Nanobody mutations tested against a topoisomerase repeat protein

The target is the topoisomerase C-terminal repeat-containing protein from Trichlorobacter lovleyi, and the sequence used here may be one domain of it.

Target sequence: MSLKCPCCKEGQIEVREKNFFCENYVPEGGTEECNFILWRSDLEKFGRAKLTEEEAIKLIRGEQIELKGLKSKAGNKFDCRGELAEMVGLDEKKRWQVKFVFETERRVLGE

Starting nanobody, which is the first template: QVQLQESGGGLVQSGGSLRLSCAASRNISNFLNIGWYRQAPGNQRELVASINRRGRTKYVDSVKGRFTISRDIAENTVYLQMNSLNPEDTAVYYCKGVGDYNDILRAYWGKGTQVTVSS

The predicted pose of the binder on its target:
Amino acid sequence: MSLKCPCCKEGQIEVREKNFFCENYVPEGGTEECNFILWRSDLEKFGRAKLTEEEAIKLIRGEQIELKGLKSKAGNKFDCRGELAEMVGLDEKKRWQVKFVFETERRVLGE
Amino acid sequence: QVQLQESGGGLVQSGGSLRLSCAASRNISNFLNIGWYRQAPGNQRELVASINRRGRTKYVDSVKGRFTISRDIAENTVYLQMNSLNPEDTAVYYCKGVGDYNDILRAYWGKGTQVTVSS
């Protein structure tokens, strides 16, 4: 079973003790170079255990995972789902991270 | 420590050929990818060609059909065969490898070799 990189669409994903990364990954590369790396510790700042291989596989395939018992900066616990996204950090660099998906009120057409 | 050393640069007439070599101090099969970049004065360093661990190659459009990247694992060396050279190929050529050492993915650069193409 091989996963294809969500960034470059060509590379295979390597599994390491601390992260999952594309075989074509180039650190601090230009826009034409692959930047896919996902750290198992991505959610530790929210009090969550490291991502498992099973969770990473789901994320890379575009599936959501359930996230329970997260902690905000204020210390409040919350639950949500997570999905993989390329996000822009405060340093304006793009990184692949788990993006939180909060349940929103759904509207049924013709309510 | 990872060290990359380029050689094979020089002065060549337009239409000529050169073969660049990049010797690595560590087994080149341990790099995720290794490639050639070039920088002309006043320009940004740009990718020329790269080869990944599975042997897949990538070339910038301006060199396709003229340049060939290859590797010799036994000699621990990556090559760039440059044919049909023109003055626009004049630049310092750098070898770059991306390695995974102690769970840190890092780019390692050689010091560069000058290629000058005269008319």

Every structure and every binding outcome in this talk is computed; nothing has been measured at the bench. Residues are numbered sequentially along each chain as shown.

1. The first design carries two mutations in CDR3, the third of the nanobody's binding loops: D100M and R106V. In the template, the binder's D100 forms a salt bridge with the target's R16, while R106 only grazes the target's P27. Put simply, the pair is predicted to make this binder stick to the target less tightly. The model finds no reliable placement for either new side chain, so the contacts don't explain the loss, and we can't say which mutation is responsible. The template stays as it is.

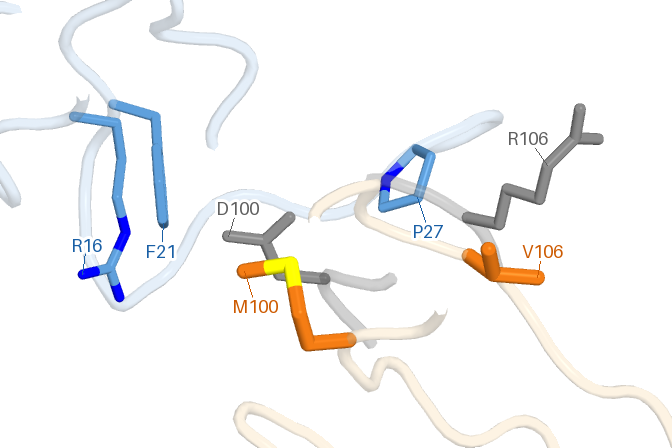
D100M and R106V, with the old side chains in gray, the new ones in orange and the target's R16, F21 and P27 in blue. Dashes in these pictures mark polar contacts in a single prediction; the text goes by what most predictions agree on, which may be fewer bonds.

2. Next come L32Y in CDR1 and L105A in CDR3. Both leucines lie against the target's F21, a strand residue; L32 also touches the target's E23, and L105 touches Y25. The predicted outcome for the pair, with the template as the point of comparison, is a wash. The new Y32 keeps F21 and adds a hydrogen bond to the target's R16, while the smaller A105 keeps Y25 but lets go of F21. The binder's R53 also no longer sits close to R16, which has the same charge. Perhaps the gains and losses cancel. The template is unchanged.

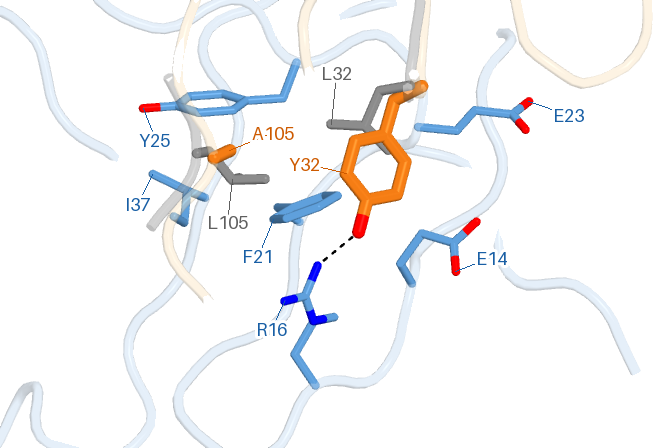
L32Y and L105A, drawn with the target's E14, R16, F21, E23, Y25 and I37.

3. This design pairs R54S in CDR2 with D103N in CDR3. The template's R54 lies along the target's Q12 and E23 and forms a salt bridge with E23. D103 sits near the target's E17, negative beside negative. Under these two mutations, predicted binding to the target is worse. Neither new side chain settles in the model. Serine is short and uncharged, so it can't replace arginine's salt bridge, and that may be part of the cost. Easing the repulsion near E17 evidently doesn't make up for it, though the two effects aren't separated. The template carries on.

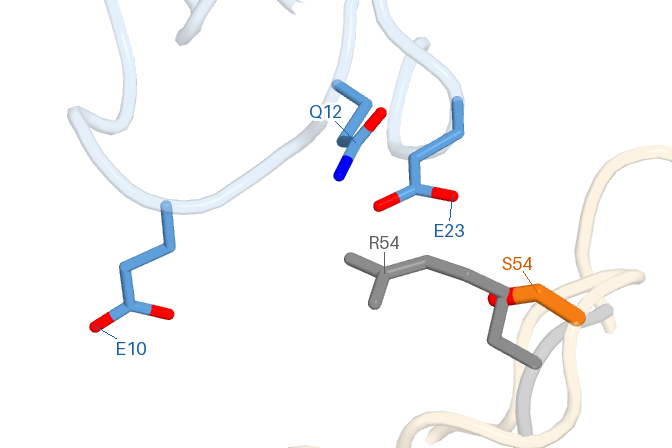
R54S, drawn with the target's E10, Q12 and E23.

4. Now a single, conservative mutation in CDR3: V98L. The template's V98 nestles against V26 and P27 in a loop of the target. For the V98L variant, the modelled strength of binding shrinks. Leucine is just as greasy as valine, so lost hydrophobic character can't be the reason. It is, however, one carbon larger, and the model no longer gives the side chain a dependable position. A likely reading is that the space beside V26 and P27 suits valine's size. The template keeps its valine.

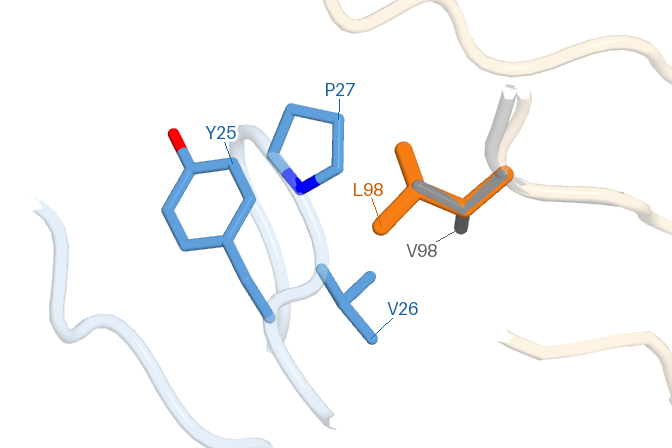
V98L, with the variant laid onto the earlier design's pose beside the target's Y25, V26 and P27.

5. Over to CDR2 for R53H. The template's R53 has a mixed position: it forms a salt bridge with the target's E14, but it also sits near R16, another positive charge. Put simply, R53H is predicted to make this binder stick to the target less tightly. The histidine has no settled pose. It is shorter than arginine and mostly uncharged at neutral pH, so it is a poorer partner for E14. The inference is that the attraction to E14 matters more than the discomfort near R16. R53 stays in the template.

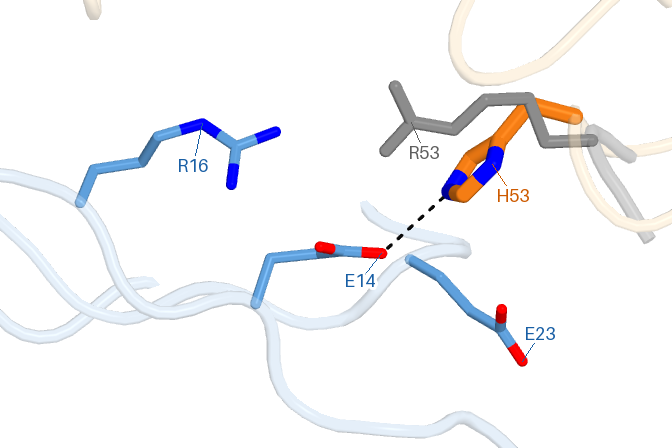
R53H, drawn with the target's E14, R16 and E23.

6. Back in CDR3, this design has one mutation, D100V. As before, the template's D100 forms a salt bridge with the target's R16, so the mutation swaps a charged residue for a small hydrophobic one. The predicted binding outcome for D100V, with the template as the point of comparison, is a gain. V100 now packs on the target's F21, a greasy surface that suits it. R16 isn't abandoned either: the binder's D103 now packs on it and forms a salt bridge with it. The framework residue L47 gains contact with the target's E33, although K96 loses its salt bridge there. A plausible reason is that valine feeds F21 while D103 takes over the charge pairing. D100V is carried forward, and the new template has V100.

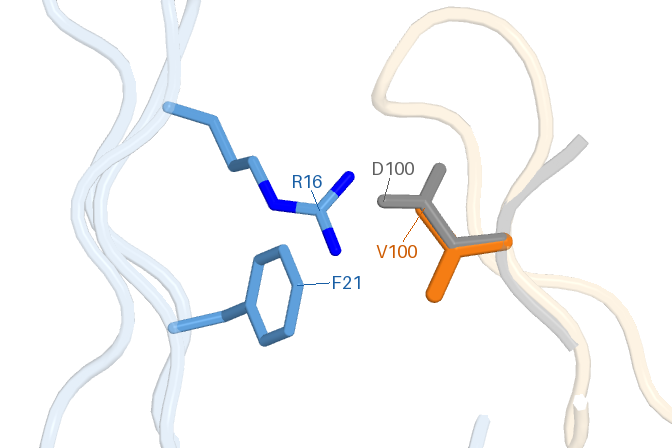
D100V, drawn with the target's R16 and F21.

7. On this new template, two CDR3 mutations arrive together: V98M and R106W. V98 still packs on the target's V26 and P27, and R106 still only brushes P27. Under this pair, predicted binding to the target is far worse. Neither new side chain finds a trustworthy position. Both are larger than the residues they replace, and crowding near P27 is a reasonable suspicion, but the design can't tell us which one does the harm. The template remains the D100V version.

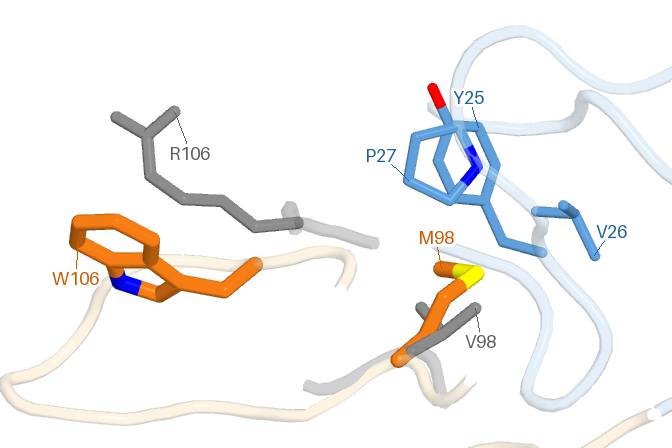
V98M and R106W, with the variant laid onto the earlier design's pose beside the target's Y25, V26 and P27.

8. V98L returns, this time alongside V100. The old contact is the familiar one, valine against the target's V26 and P27. For the V98L variant, the modelled strength of binding shrinks, and by a large margin. Once again the leucine has no clear placement. The same mutation has now been tried on two backgrounds, with the same direction of effect. That supports the idea that size, rather than greasiness, is the constraint here. V98 stays in the template.

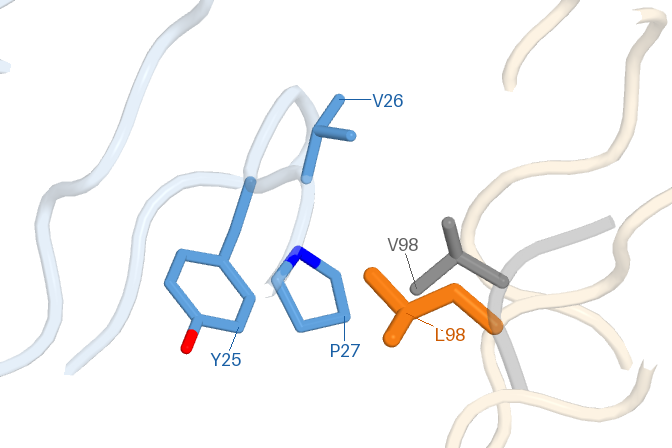
V98L on the newer template, drawn with the target's Y25, V26 and P27.

9. The next mutation is K58H, in CDR2. The side chain of the template's K58 reaches a loop of the target and makes a hydrogen bond to the backbone of E32. Put simply, K58H is predicted to make this binder stick to the target far less tightly. The model can't place the histidine with confidence. Histidine can form hydrogen bonds too, but it is shorter than lysine and mostly uncharged, so it may not reach E32 in the same way. The lysine is kept.

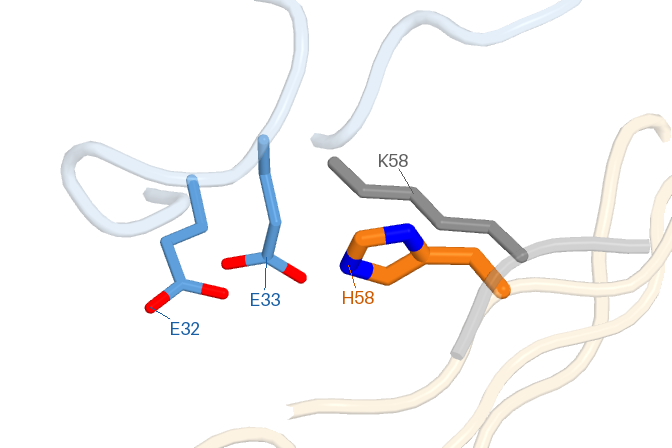
K58H, drawn with the target's E32 and E33.

10. Here R54L in CDR2 is combined with D103P in CDR3. R54 still packs on the target's Q12 and E23, with its salt bridge to E23. D103 is now much busier than at the start. Its side chain forms a salt bridge with the target's R16 and hydrogen bonds to the backbone of E17 and K18, it packs on R16 and K18, and its own backbone hydrogen-bonds to N19. Its one awkward neighbor is the negative side chain of E17. The predicted outcome for the pair, against the template, is a heavy loss. Neither replacement is placed reliably. Leucine and proline carry no charge, so neither can rebuild the salt bridge it replaces, but the two costs can't be divided. The template stands.

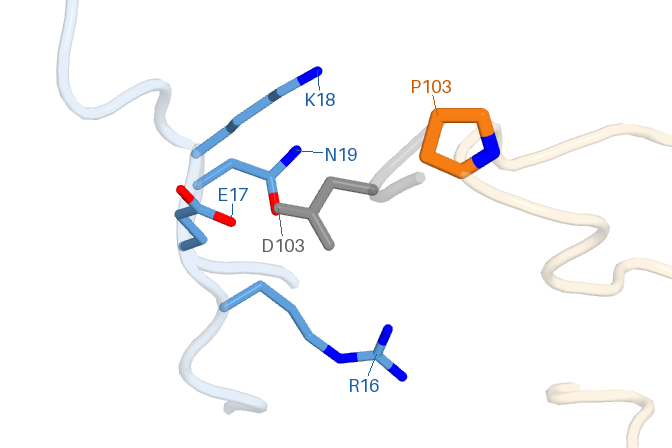
D103P, with the variant laid onto the earlier design's pose beside the target's R16, E17, K18 and N19.

11. This design changes R54 alone, to glutamine: R54Q. The template's arginine has the contacts just described, packing on the target's Q12 and E23 and pairing its charge with E23. Under R54Q, predicted binding to the target is worse. Glutamine stays polar and fairly long, yet it only grazes E23. The binder's N33 also loses its hydrogen bond to the backbone of the target's Y25. Since glutamine has no charge, the missing salt bridge to E23 is the likeliest reason. R54 remains.

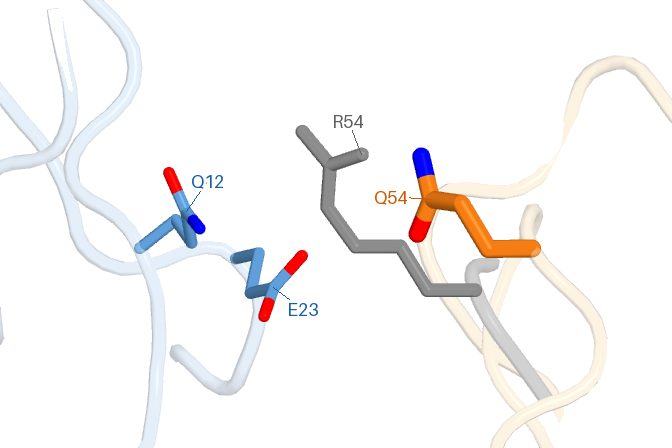
R54Q, drawn with the target's Q12 and E23.

12. Now D103 is changed alone, to the largest side chain available: D103W. The mutation puts at risk the aspartate's salt bridge with the target's R16, its hydrogen bonds to the backbone of E17 and K18, and its backbone's hydrogen bond to N19. For the D103W variant, the modelled strength of binding shrinks greatly. The tryptophan has no firm position. It is bulky and uncharged, so it can't pair with R16, and that is probably a large part of the problem. The aspartate stays in the template.

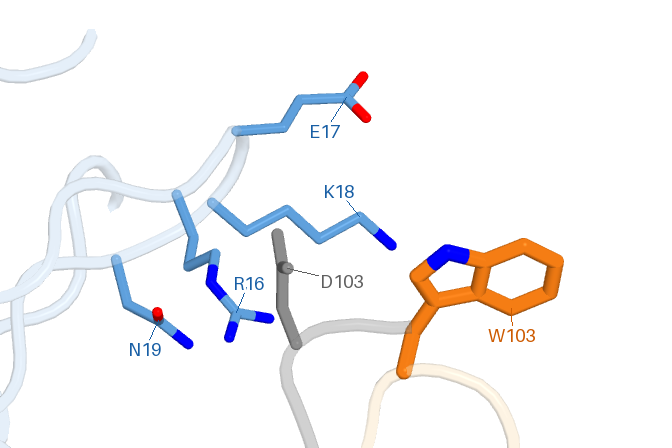
D103W, drawn with the target's R16, E17, K18 and N19.

13. Two mutations again: L32G in CDR1 and N52D in CDR2. In the current template L32 packs on the target's F21, and N52 makes a hydrogen bond to the target's N24, a loop residue. Put simply, the pair is predicted to make this binder stick to the target far less tightly. Neither new residue is confidently placed. Glycine has no side chain to lay against F21, which offers one likely reason; what the new charge at position 52 does is unclear. The template is unchanged.

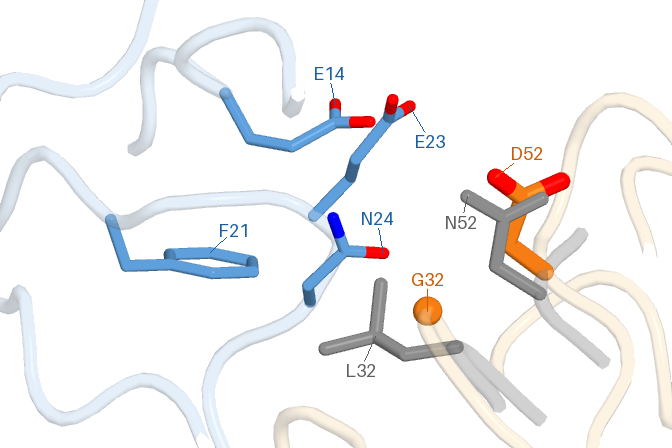
L32G and N52D, drawn with the target's E14, F21, E23 and N24.

14. Two neighbors in CDR3 change together: L105P and R106T. The template's L105 packs on the target's F21 and Y25, and R106 has only a marginal contact with P27. The predicted binding outcome for the pair, with the template as the point of comparison, is a gain. P105 holds on to F21 and Y25 and also reaches I37, and the neighboring I104 now touches W39. T106 still does little more than graze P27. On the other side of the ledger, N33 loses its hydrogen bond to the backbone of Y25. The wider hydrophobic contact around position 105 may explain the gain, but the mutations weren't tested apart. Both are carried forward, so the template now has V100, P105 and T106.

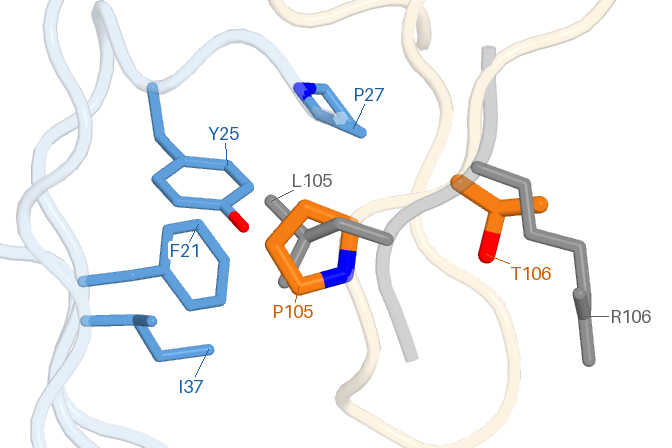
L105P and R106T, drawn with the target's F21, Y25, P27 and I37.

15. The next mutation is G99W, also in CDR3. Glycine 99 has no steady contact with the target, so there is no direct interaction to lose. Under G99W, predicted binding to the target is better. Curiously, W99 makes no steady contact with the target either. The changes are elsewhere: L32 now packs on the target's E23, and N33 hydrogen-bonds to the backbone of E23 and Y25. Against that, K96 loses a hydrogen bond to the backbone of P27, and I104 loses W39. The bulky tryptophan may act indirectly, through the binder's own loops, but the contacts don't show how. G99W joins the template.

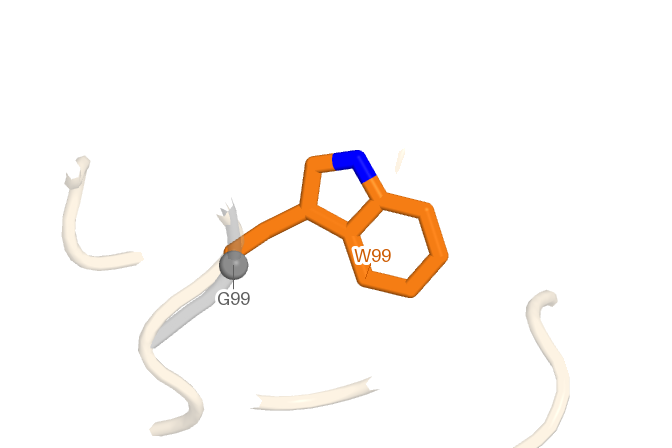
G99W, where no target residue is close enough to be drawn.

16. This design adds N102F and A107L, both in CDR3. N102 is only marginally in contact with the target's K18, and A107 is equally marginal beside P27. For this double variant, the modelled strength of binding shrinks. That happens even though L107 now packs on P27 and V98 picks up V26. F102 gains nothing clear at K18, and N33 loses its hydrogen bond to the backbone of E23. That loss may contribute, but the contacts don't settle the matter. More hydrophobic contact, at any rate, isn't enough here. The template is kept.

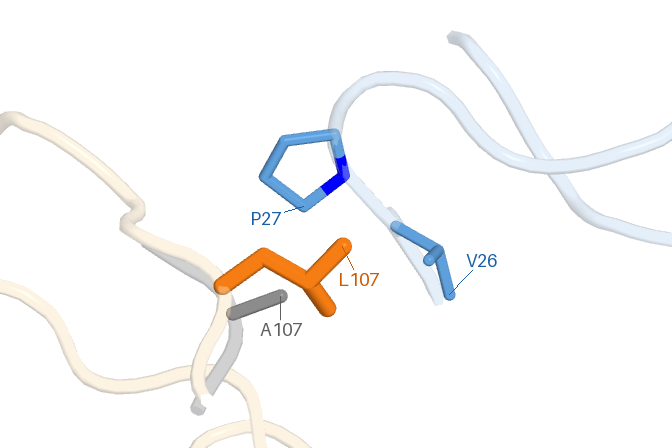
A107L, drawn with the target's V26 and P27.

17. D103 is tested alone once more, with the small residue alanine: D103A. The aspartate still holds the target's R16, E17, K18 and N19 through the contacts described earlier. Put simply, D103A is predicted to make this binder stick to the target less tightly. This time the new residue is placed clearly enough to be informative. A103 still packs on K18, and its backbone still hydrogen-bonds to N19. What disappears is the salt bridge with R16 and the side chain's hydrogen bonds to the backbone of E17 and K18. A107 gains contact with P27, without rescuing the design. The likely lesson is that the acidic side chain itself earns its place. D103 stays.

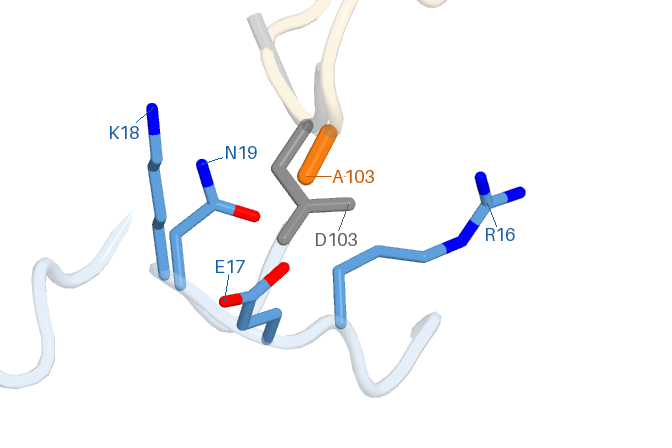
D103A, drawn with the target's R16, E17, K18 and N19.

18. Here K96T and D103W come together in CDR3. The template's K96 forms a salt bridge with the target's E33, and D103 has its usual set of contacts around R16. The predicted outcome for the pair, against the template, is a severe loss. T96 has no steady contact with the target, and threonine has no charge to offer E33. W103 packs on K18 and W39 and keeps the backbone hydrogen bond to N19, but it can't form the salt bridge with R16. The loss of charge pairing at both positions fits the result, though their shares remain unknown. The template doesn't change.

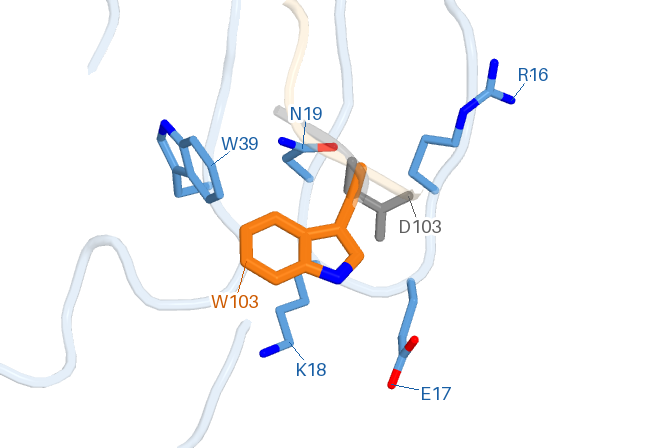
D103W, drawn with the target's R16, E17, K18, N19 and W39.

19. This design has I28L in CDR1 and N102D in CDR3. I28 has no steady contact with the target, and N102 merely skims K18. Under these two mutations, predicted binding to the target is essentially unaffected. L28 still has no steady contact. D102 does form a new salt bridge with K18, as opposite charges would suggest, and V98 gains V26. Even so, no net benefit appears, and the contacts don't say why. The template stays as it was.

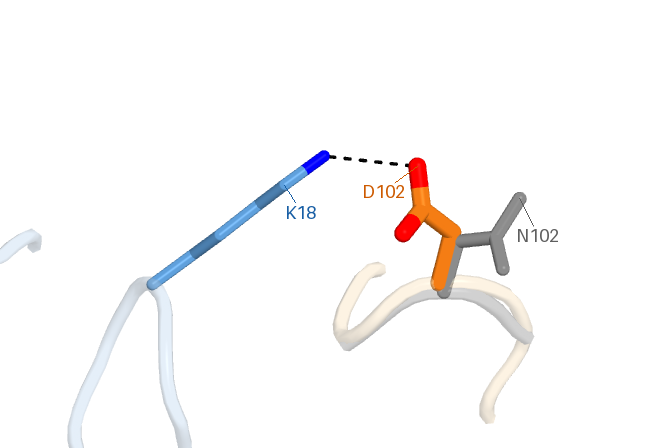
N102D, drawn with the target's K18.

The best design overall is therefore the one that combines D100V, L105P, R106T and G99W. It is predicted to bind far better than the starting nanobody, and its modelled interface is confident.

Final sequence: QVQLQESGGGLVQSGGSLRLSCAASRNISNFLNIGWYRQAPGNQRELVASINRRGRTKYVDSVKGRFTISRDIAENTVYLQMNSLNPEDTAVYYCKGVWVYNDIPTAYWGKGTQVTVSS

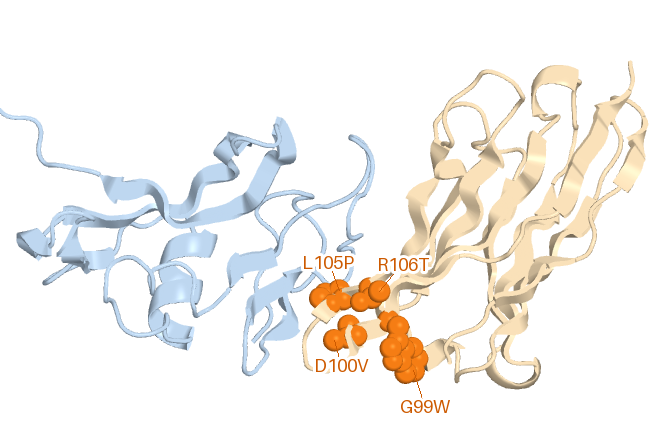
The whole final complex, with the target in pale blue, the binder in pale orange and the side chains that differ from the start as orange spheres.

So what does this target want from a binder? The predictions favor a greasy center with charged partners around it. At the center is the target's F21, contacted by L32, V100 and P105. Valine at 100 is favored over aspartate, but methionine came with R106V in a losing pair, so not every hydrophobic residue is shown to work. Proline at 105 is favored together with T106, not proven alone. At 32, tyrosine was tolerated alongside L105A, while glycine appeared only in a losing pair.

Around that center, the predictions favor keeping D103 acidic for the target's R16: alanine and tryptophan each lose on their own. They also favor arginine at 54 for E23, arginine at 53 for E14, and lysine at 58 for the backbone of E32. K96 pairs with E33, but its one replacement came with D103W, so its own value is uncertain. N52, too, was changed only in company.

Beside V26 and P27, position 98 favors valine; leucine loses twice, and methionine fails in a pair. W99 helps without steady target contact, for reasons still open.

What to avoid, then, is trading away a working charge or overfilling the space at 98. It is also unwise to count contacts as progress: the new salt bridge from D102 and the extra packing from L107 came with no predicted gain.